# Recognition of a poly(3-hydroxybutyrate) depolymerase by a minibinder

A site built largely from loops poses a mixed chemical problem. Hydrophobic side chains lie among charges and exposed backbone, and a partner must cover the former while compensating the polar groups it takes out of water. Here such a site, on a poly(3-hydroxybutyrate) depolymerase from Hyphomicrobiales, was paired with a helical minibinder of 71 residues.

The target sequence, possibly one domain of the enzyme: MLVRIPAILFCVGLSLPATAAGMPCGGDTACVVEGGDYRIEMPGNSDVRGAYVFFHGYKGSAELQMRQHRDLVETAFAHHLAFVAVDGIDGSWSVPNAPSQDRDEFRFVSNVLDDLKTRYGFGAQNTVIGGFSLGASMAYYATCRMGNRVSAMVTFSGVFWDPLPVPSECVSGQPKAIHFHGRADRTFPLNGRAIGKSYHQGGAFRSVAVLREAAKCDITAGRKIVIDGIECDDVPGCQRGNSVLCIHDGGHEARANLLDAGLREVGFPE

The starting binder: MDEEFEKEMDEMDKVFEEFLKEHNLEGKFNPDDQEHFNALFDYMLEHFGKSGYSPMPIFFLLNDFFDYRGI

This is the structural model for those sequences.
């Protein structure tokens, strides 16, 4: 009499297998997509409700951001967000009207957003895009072209380059946004400037206005508000929330306390 | 201090002193003057562009250079 052992080994508590589309990544291991990579870290023992996707400044890197610039990373963690450091090519972003043309950044950023959705479930409802300096320029162009794929934009000290996109080039359904800019910024001056004969930086006011028009904001309902002692212009009545421009007395910078305020403003409080 | 950064700043300082002489701006250069800034940028681009430098690196190096010189 052969006793059949009931080999019902239910895999209780086993994690789901990785998708066939990607290798495991995160922490010290870069997440590779077509065109480049990103780094991601999760908050420790807190529930993760989304991601802050950050484009570094010129000469930065995803590795350097995660290793040395922990203040922004830890701020995102305090708001229950993963920090996603996107990696430029040779420390730069190939944005329109700027000199670098090393990658199709829109295709690359689209691939990053696809991978975040597939691996982690971060999509249009819980992905916040942002950046600093040239990386903020990258965030502006990415939001213009694919802002319907993110929940909000939180940016520092960088904007479009001239000639600015016309609002009709931006997708409908632009996210709520907050931009911080220093009155004393000499790298990306608040009102823009020429750089030699061939380049011109856009101004913060004009750049925000492009996205506000694309979002169909009620510019006549604009009001002054104060966020952490900073005077800001809040324009409500946009399709997906408000558009805020904050001008502080500092220079060319991104700070943890500004990211903290910005994440609260766009609906990701501690 | 980063040794690579100091080498870049020393190279830029040499070119900057040549620029000041050629443009009659010794003691007069103002990085916030649009005409001064653009003239220096174009001068640096011509000088370093022959070595494969693109305009974006030069733009950001100039801001670091001004801080390095205290101007």
């Amino acid at each position: 009499m052969l006793v059949r052992i009931p080999a019902i080994l239910f895999c209780v508590g086993l994690s789901l297998p990785a998708t066939a589309a990607g290798m495991p990544c995160g922490g010290d291991t870069a997440c590779v997509v077509e065109g480049g990579d990103y780094r991601i870290e999760m908050p420790g023992n807190s529930d993760v409700r989304g991601a802050y996707v950050f484009f570094h400044g010129y000469k930065g890197s995803a590795e350097l951001q995660m290793r040395q610039h922990r203040d922004l990373v830890e701020t995102a963690f305090a708001h229950h967000l993963a920090f996603v450091a996107v990696d430029g090519i040779d420390g730069s972003w190939s944005v329109p009207n700027a000199p670098s043309q090393d990658r199709d950044e829109f295709r690359f950023v689209s691939n990053v957003l696809d991978d975040l959705k597939t691996r982690y479930g971060f999509g249009a409802q819980n992905t916040v895009i942002g950046g600093f300096s040239l990386g903020a320029s990258m965030a502006y162009y990415a939001t213009c072209r694919m802002g319907n794929r993110v929940s909000a934009m939180v940016t520092f000290s960088g904007v479009f380059w001239d000639p600015l996109p016309v609002p009709s080039e931006c997708v409908s359904g632009q996210p709520k946004a907050i931009h911080f800019h220093g009155r004393a910024d000499r790298t990306f001056p608040l009102n823009g400037r020429a750089i030699g004969k061939s380049y011109h930086q856009g101004g913060a006011f004009r750049s925000v206005a492009v996205l506000r028009e694309a979002a169909k904001c009620d510019i006549t309902a604009g009001r002054k508000i104060v966020i952490d002692g900073i005077e800001c212009d809040d324009v409500p009545g946009c399709q997906r929330g408000n558009s805020v421009l904050c001008i502080h007395d500092g220079g060319h910078e991104a700070r943890a306390n500004l990211l903290d305020a910005g994440l609260r403003e766009v609906g990701f409080p501690e | 201090m980063d040794e690579e950064f100091e080498k870049e700043m020393d190279e830029m300082d040499k070119v900057f002193e040549e620029f000041l002489k050629e443009h009659n701006l010794e003691g007069k250069f103002n990085p916030d003057d649009q005409e001064h800034f653009n003239a220096l940028f174009d001068y640096m681009l011509e000088h370093f562009g022959k070595s494969g430098y693109s305009p974006m690196p030069i733009f950001f190096l100039l801001n670091d250079f001004f801080d390095y010189r205290g101007i």

All structures and binding outcomes here were computed, and none was measured. Each mutant carried one swap in the binder and was compared with the running best, initially the starting design, which could not be placed reliably on the target.

## Asn38 to Glu

Replacing Asn38, in the binder's second helix, with Glu was predicted to impair binding. A neutral amide became a longer, negatively charged side chain, but neither design had a dependable binding mode, so contacts could not explain the loss.

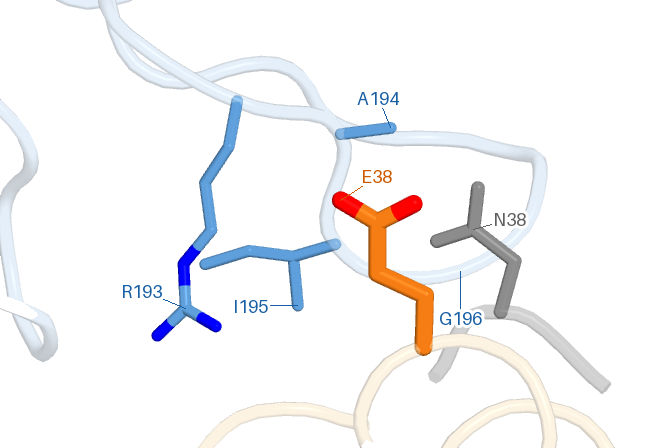
Binder Asn38 to Glu, with the old side chain in gray, the new one in orange and target Arg193, Ala194, Ile195 and Gly196 in blue. Dashes in these pictures mark polar contacts in a single prediction; only those that persist from model to model count as bonds in the text.

## Asp42 to Tyr

One turn along the helix, swapping Asp42 for Tyr also impaired predicted binding. This traded a small acid for a bulky aromatic ring, and the binder's position remained uncertain. The swap was dropped.

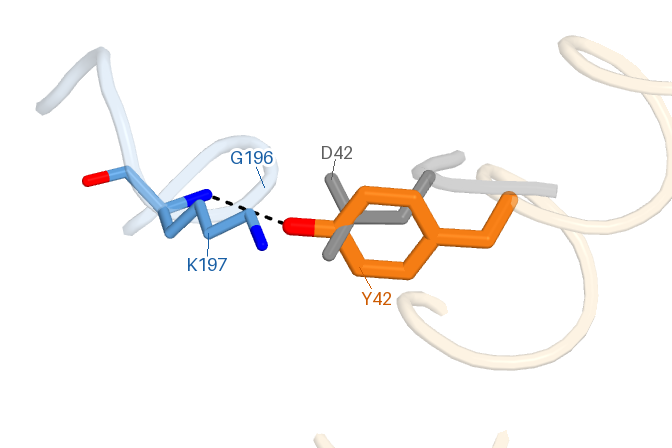
Binder Asp42 to Tyr, with target Gly196 and Lys197.

## Asn38 to Leu

The Asn38 to Leu mutant was predicted to bind less well than the starting design. Leu is close to Asn in size, but its side chain cannot form hydrogen bonds. With Glu also disfavored, the amide itself may have mattered, although no trustworthy complex was available to show how.

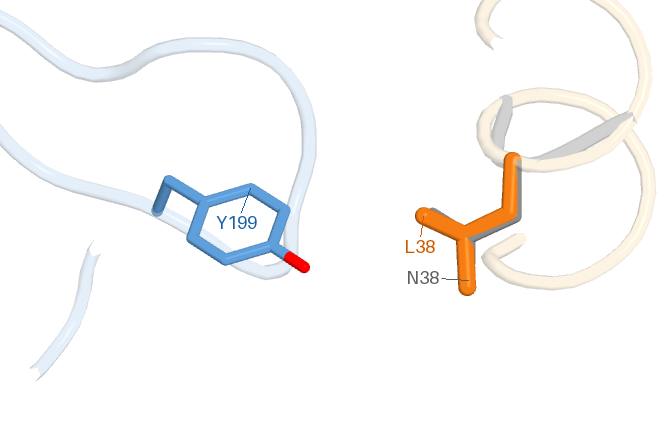
Binder Asn38 to Leu, with target Tyr199 and the old binder superimposed on the new pose.

## Leu61 to Asn

In the third helix, changing Leu61 to Asn was predicted to impair binding. Asn is more polar than Leu and a poorer helix former, so the fold may have suffered. The binding mode was still unresolved, and the starting design remained the running best.

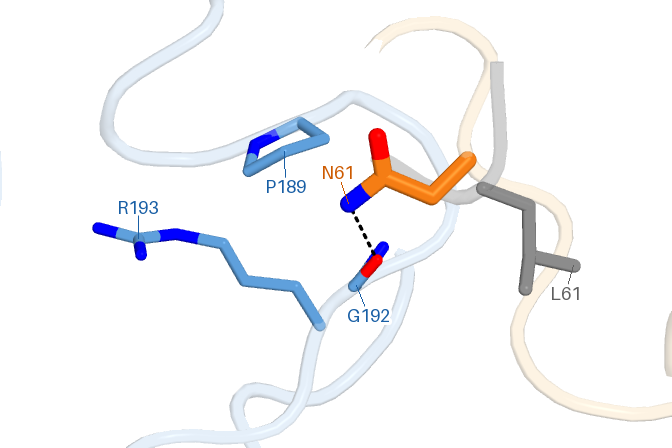
Binder Leu61 to Asn, with target Pro189, Gly192 and Arg193 and the old binder overlaid on the new pose.

## Pro57 to Lys

Swapping Pro57, near the beginning of the third helix, for Lys was predicted to improve binding greatly. The binder now had a defined position, yet Lys57 only grazed target Tyr58. So slight a contact hardly explained the gain. Proline constrains the backbone and lacks an amide hydrogen, and its removal may have let the helix settle against the target. This mutant became the running best.

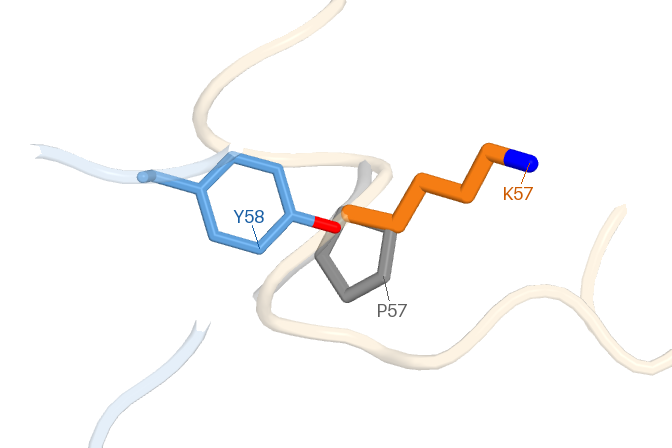
Binder Pro57 to Lys, with target Tyr58.

## Phe37 to Tyr

Changing Phe37 to Tyr in the second helix left predicted binding about the same. Either ring lay against target Arg193 and Ile195, suggesting that the hydroxyl was tolerated but added little. Binder Phe59 gained a contact with target Trp161 without evident benefit, and Phe37 stayed.

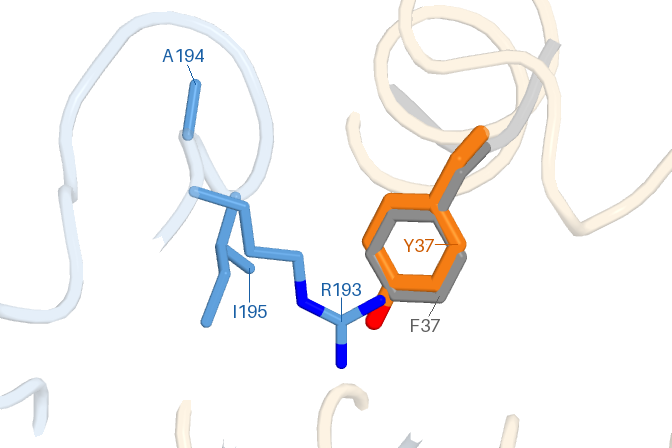
Binder Phe37 to Tyr, with target Arg193, Ala194 and Ile195.

## Asp42 to Gln

Gln in place of Asp42 made no appreciable difference to modelled binding. It kept the contacts with target Gly196 and Lys197 and added a hydrogen bond to the Lys197 backbone, while binder Phe41 lost touch with target Tyr199. Giving up a negative charge beside a lysine may have offset the new bond. The swap was not kept.

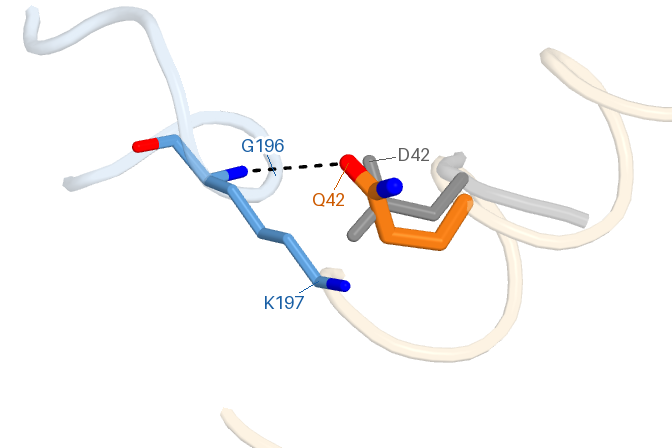
Binder Asp42 to Gln, with target Gly196 and Lys197.

## Phe41 to Tyr

The swap of Phe41 to Tyr, in the second helix, was predicted to be neutral and was set aside. The ring still covered target Ile195 and Gly196 but no longer met Tyr199, while binder Pro31 came against target Arg186. Either aromatic residue apparently served here.

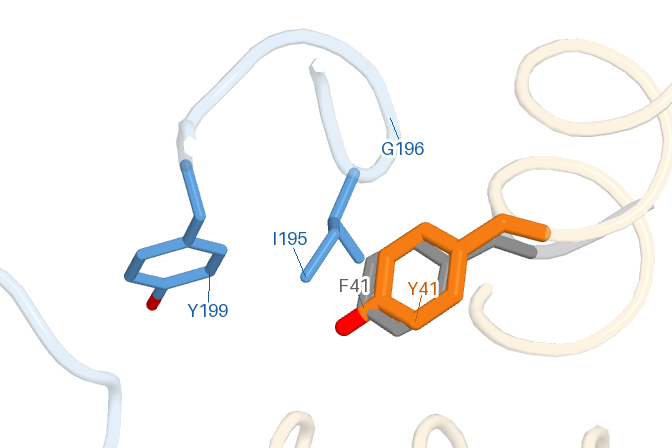
Binder Phe41 to Tyr, with target Ile195, Gly196 and Tyr199.

## Phe66 to Leu

Predicted binding held steady when Phe66, in the third helix, became Leu. Phe had merely brushed target Arg186, and Leu made no lasting contact, as suited a peripheral position. Elsewhere, binder Asn63 gained a hydrogen bond to target Arg193, and binder Phe60 parted from target Phe188. The running best was unchanged.

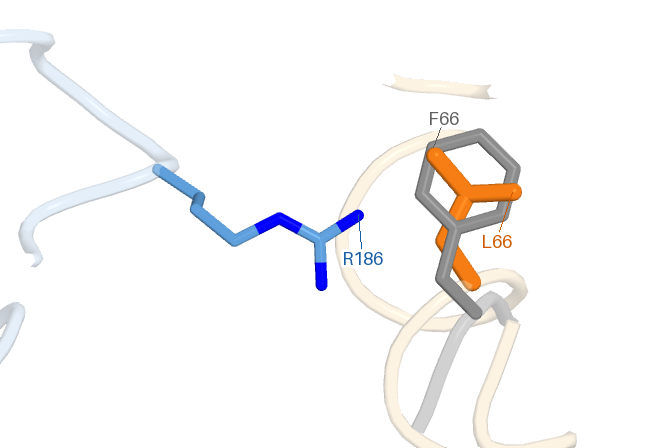
Binder Phe66 to Leu, with target Arg186.

## Asp42 to Glu

Lengthening Asp42 to Glu was predicted to improve binding. Glu still rested against target Gly196 and Lys197 and added a hydrogen bond to the Lys197 backbone, while binder Gln34 gained contact with target Ala194.

Gln had made the same bond without benefit, so the likely advantage was reach combined with negative charge near the lysine, although no salt bridge appeared. Asp offered only the charge, and Gln and Tyr lacked it. Glu42 joined Lys57 in the running best.

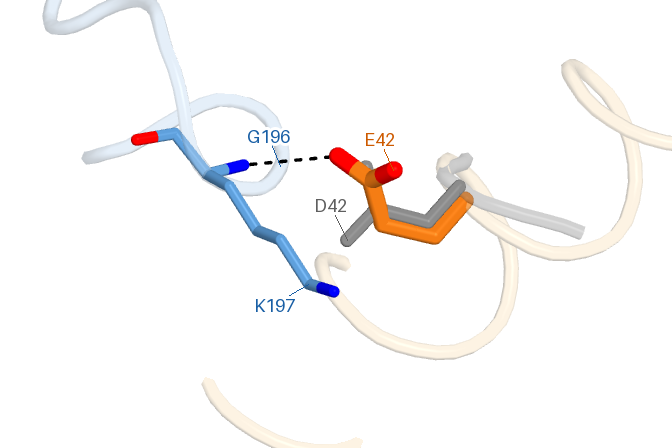
Binder Asp42 to Glu, with target Gly196 and Lys197.

## Ser54 to Thr

Exchanging Ser54 for Thr, in the loop before the third helix, had essentially no effect on computed binding. Neither residue engaged the target persistently. Binder Phe59 again picked up target Trp161 to no clear advantage, and Ser54 was retained.

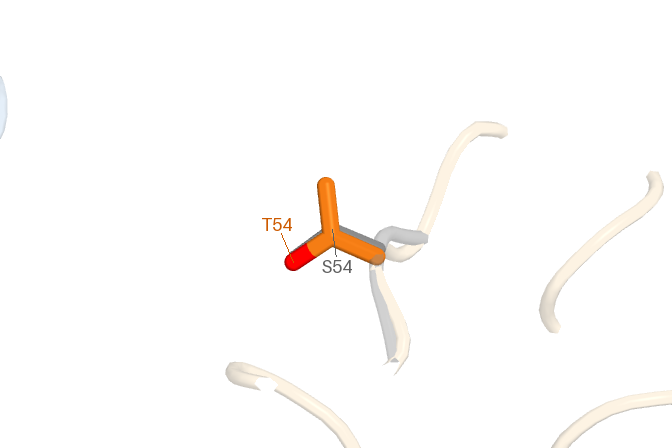
Binder Ser54 to Thr, with no target residue near enough to be drawn.

## Asp32 to Glu

The Asp32 to Glu mutant was expected to bind about as well as the running best and was not adopted. In the loop before the second helix, Asp had formed a salt bridge with target Arg186, which Glu scarcely reached. That pairing probably contributed little, as often happens when water competes for both charges.

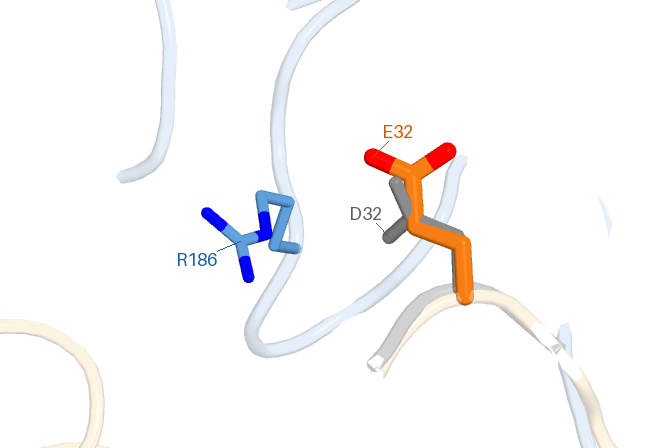
Binder Asp32 to Glu, with target Arg186.

## Phe37 to Ala

Cutting Phe37 back to Ala was predicted to impair binding. The ring's contacts with target Arg193 and Ile195 vanished. Binder Asn38 also lost its packing against target Ala194, and binder Phe59 and Asn63 separated from target Thr187. Since Tyr had been tolerated, a large ring here seemed to support the surrounding interface. Phe37 was kept.

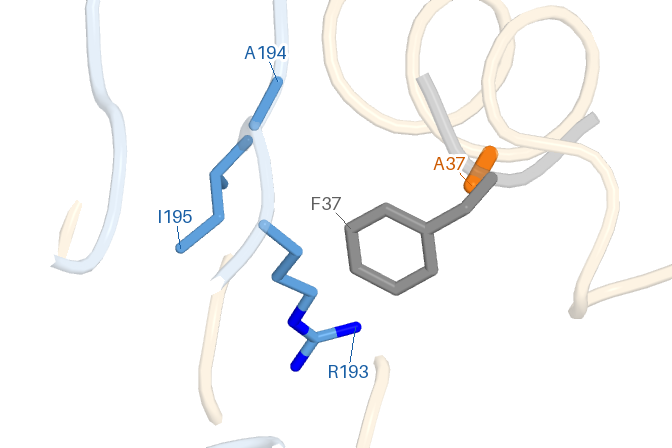
Binder Phe37 to Ala, with target Arg193, Ala194 and Ile195.

## Phe41 to Met

Substituting Met for Phe41 impaired modelled binding, and the swap was discarded. In this comparison both residues touched target Ile195 and Gly196, so their partners did not explain the difference. A flat, rigid ring, whether Phe or Tyr, may have covered the backbone at glycine better than a flexible chain could.

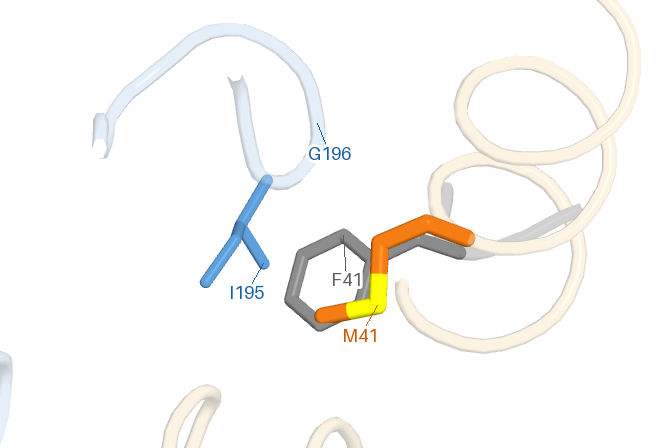
Binder Phe41 to Met, with target Ile195 and Gly196.

## Asn63 to Ile

Replacing Asn63 with Ile in the third helix was predicted to improve binding by a wide margin. Both residues sat against target Thr187, and binder Phe59 and Phe60 actually lost contact with that threonine. The gain may therefore have come from better matched chemistry: Ile can cover a threonine methyl group without the cost of taking an amide out of water. Ile63 was carried forward.

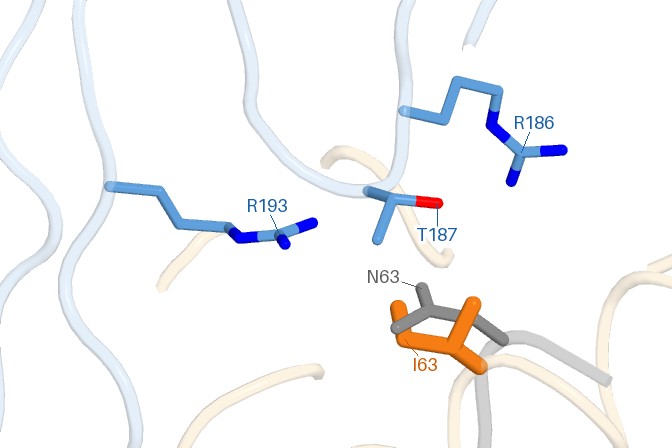
Binder Asn63 to Ile, with target Arg186, Thr187 and Arg193.

## Phe41 to Thr

Changing Phe41 to Thr was predicted to impair binding severely, and Phe stayed. In this running best, Phe spanned target Ile195, Gly196 and Tyr199, whereas Thr reached only Ile195 and Gly196. The Tyr mutant had lost the same contact harmlessly, so the likelier cause was the missing ring, perhaps compounded by threonine's poor fit to a helix.

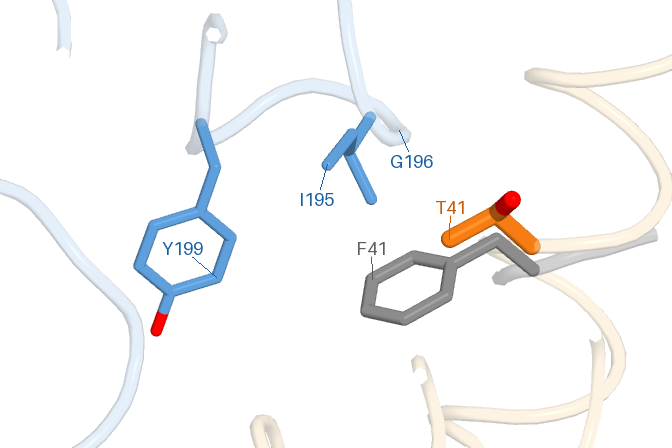
Binder Phe41 to Thr, with target Ile195, Gly196 and Tyr199.

## What the target asks of a binder

The best design overall combined Pro57 to Lys, Asp42 to Glu and Asn63 to Ile. It was predicted to bind far better than the start, through a confidently modelled interface.

Its sequence: MDEEFEKEMDEMDKVFEEFLKEHNLEGKFNPDDQEHFNALFEYMLEHFGKSGYSPMKIFFLLIDFFDYRGI

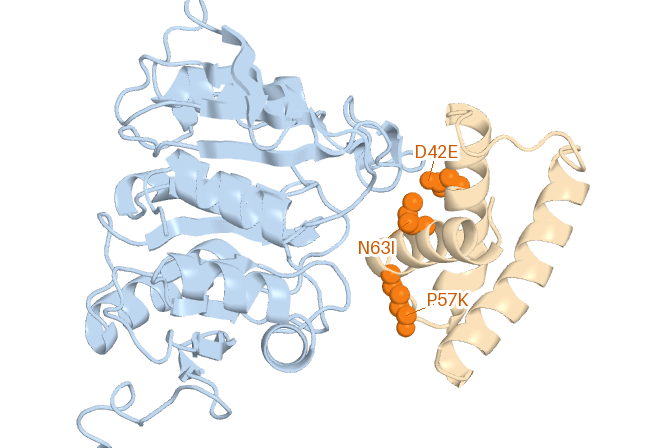
The final complex, with the target in pale blue, the binder in pale orange and side chains that differ from the start as orange spheres.

The binder's second helix followed the target from Arg193 to Tyr199. Binder Phe37 and Phe41 flanked target Ile195, while binder Gln34, Asn38 and Glu42 formed hydrogen bonds to the target backbone at Ala194, Gly196 and Lys197, respectively.

From the third helix, Pro55, Met56, Phe59 and Phe60 covered a target surface including Tyr58, Pro99, Leu134 and Ile195. Binder Asp64 formed a salt bridge with target Lys59, and the backbone of binder Ile71 hydrogen-bonded to target Arg186. None of these binder positions was varied, so their individual contributions remained untested.

The predictions favor aromatic rings at binder positions 37 and 41, the longer acid Glu at 42 and hydrophobic Ile at 63. They strongly favor Lys over Pro at 57, possibly for the backbone's sake. More tentatively, since those swaps preceded a defined binding mode, they favor keeping Asn38 and Leu61 and avoiding Tyr at 42. They disfavor giving up either ring of the second helix, whether for Ala at 37 or for Met or, especially, Thr at 41.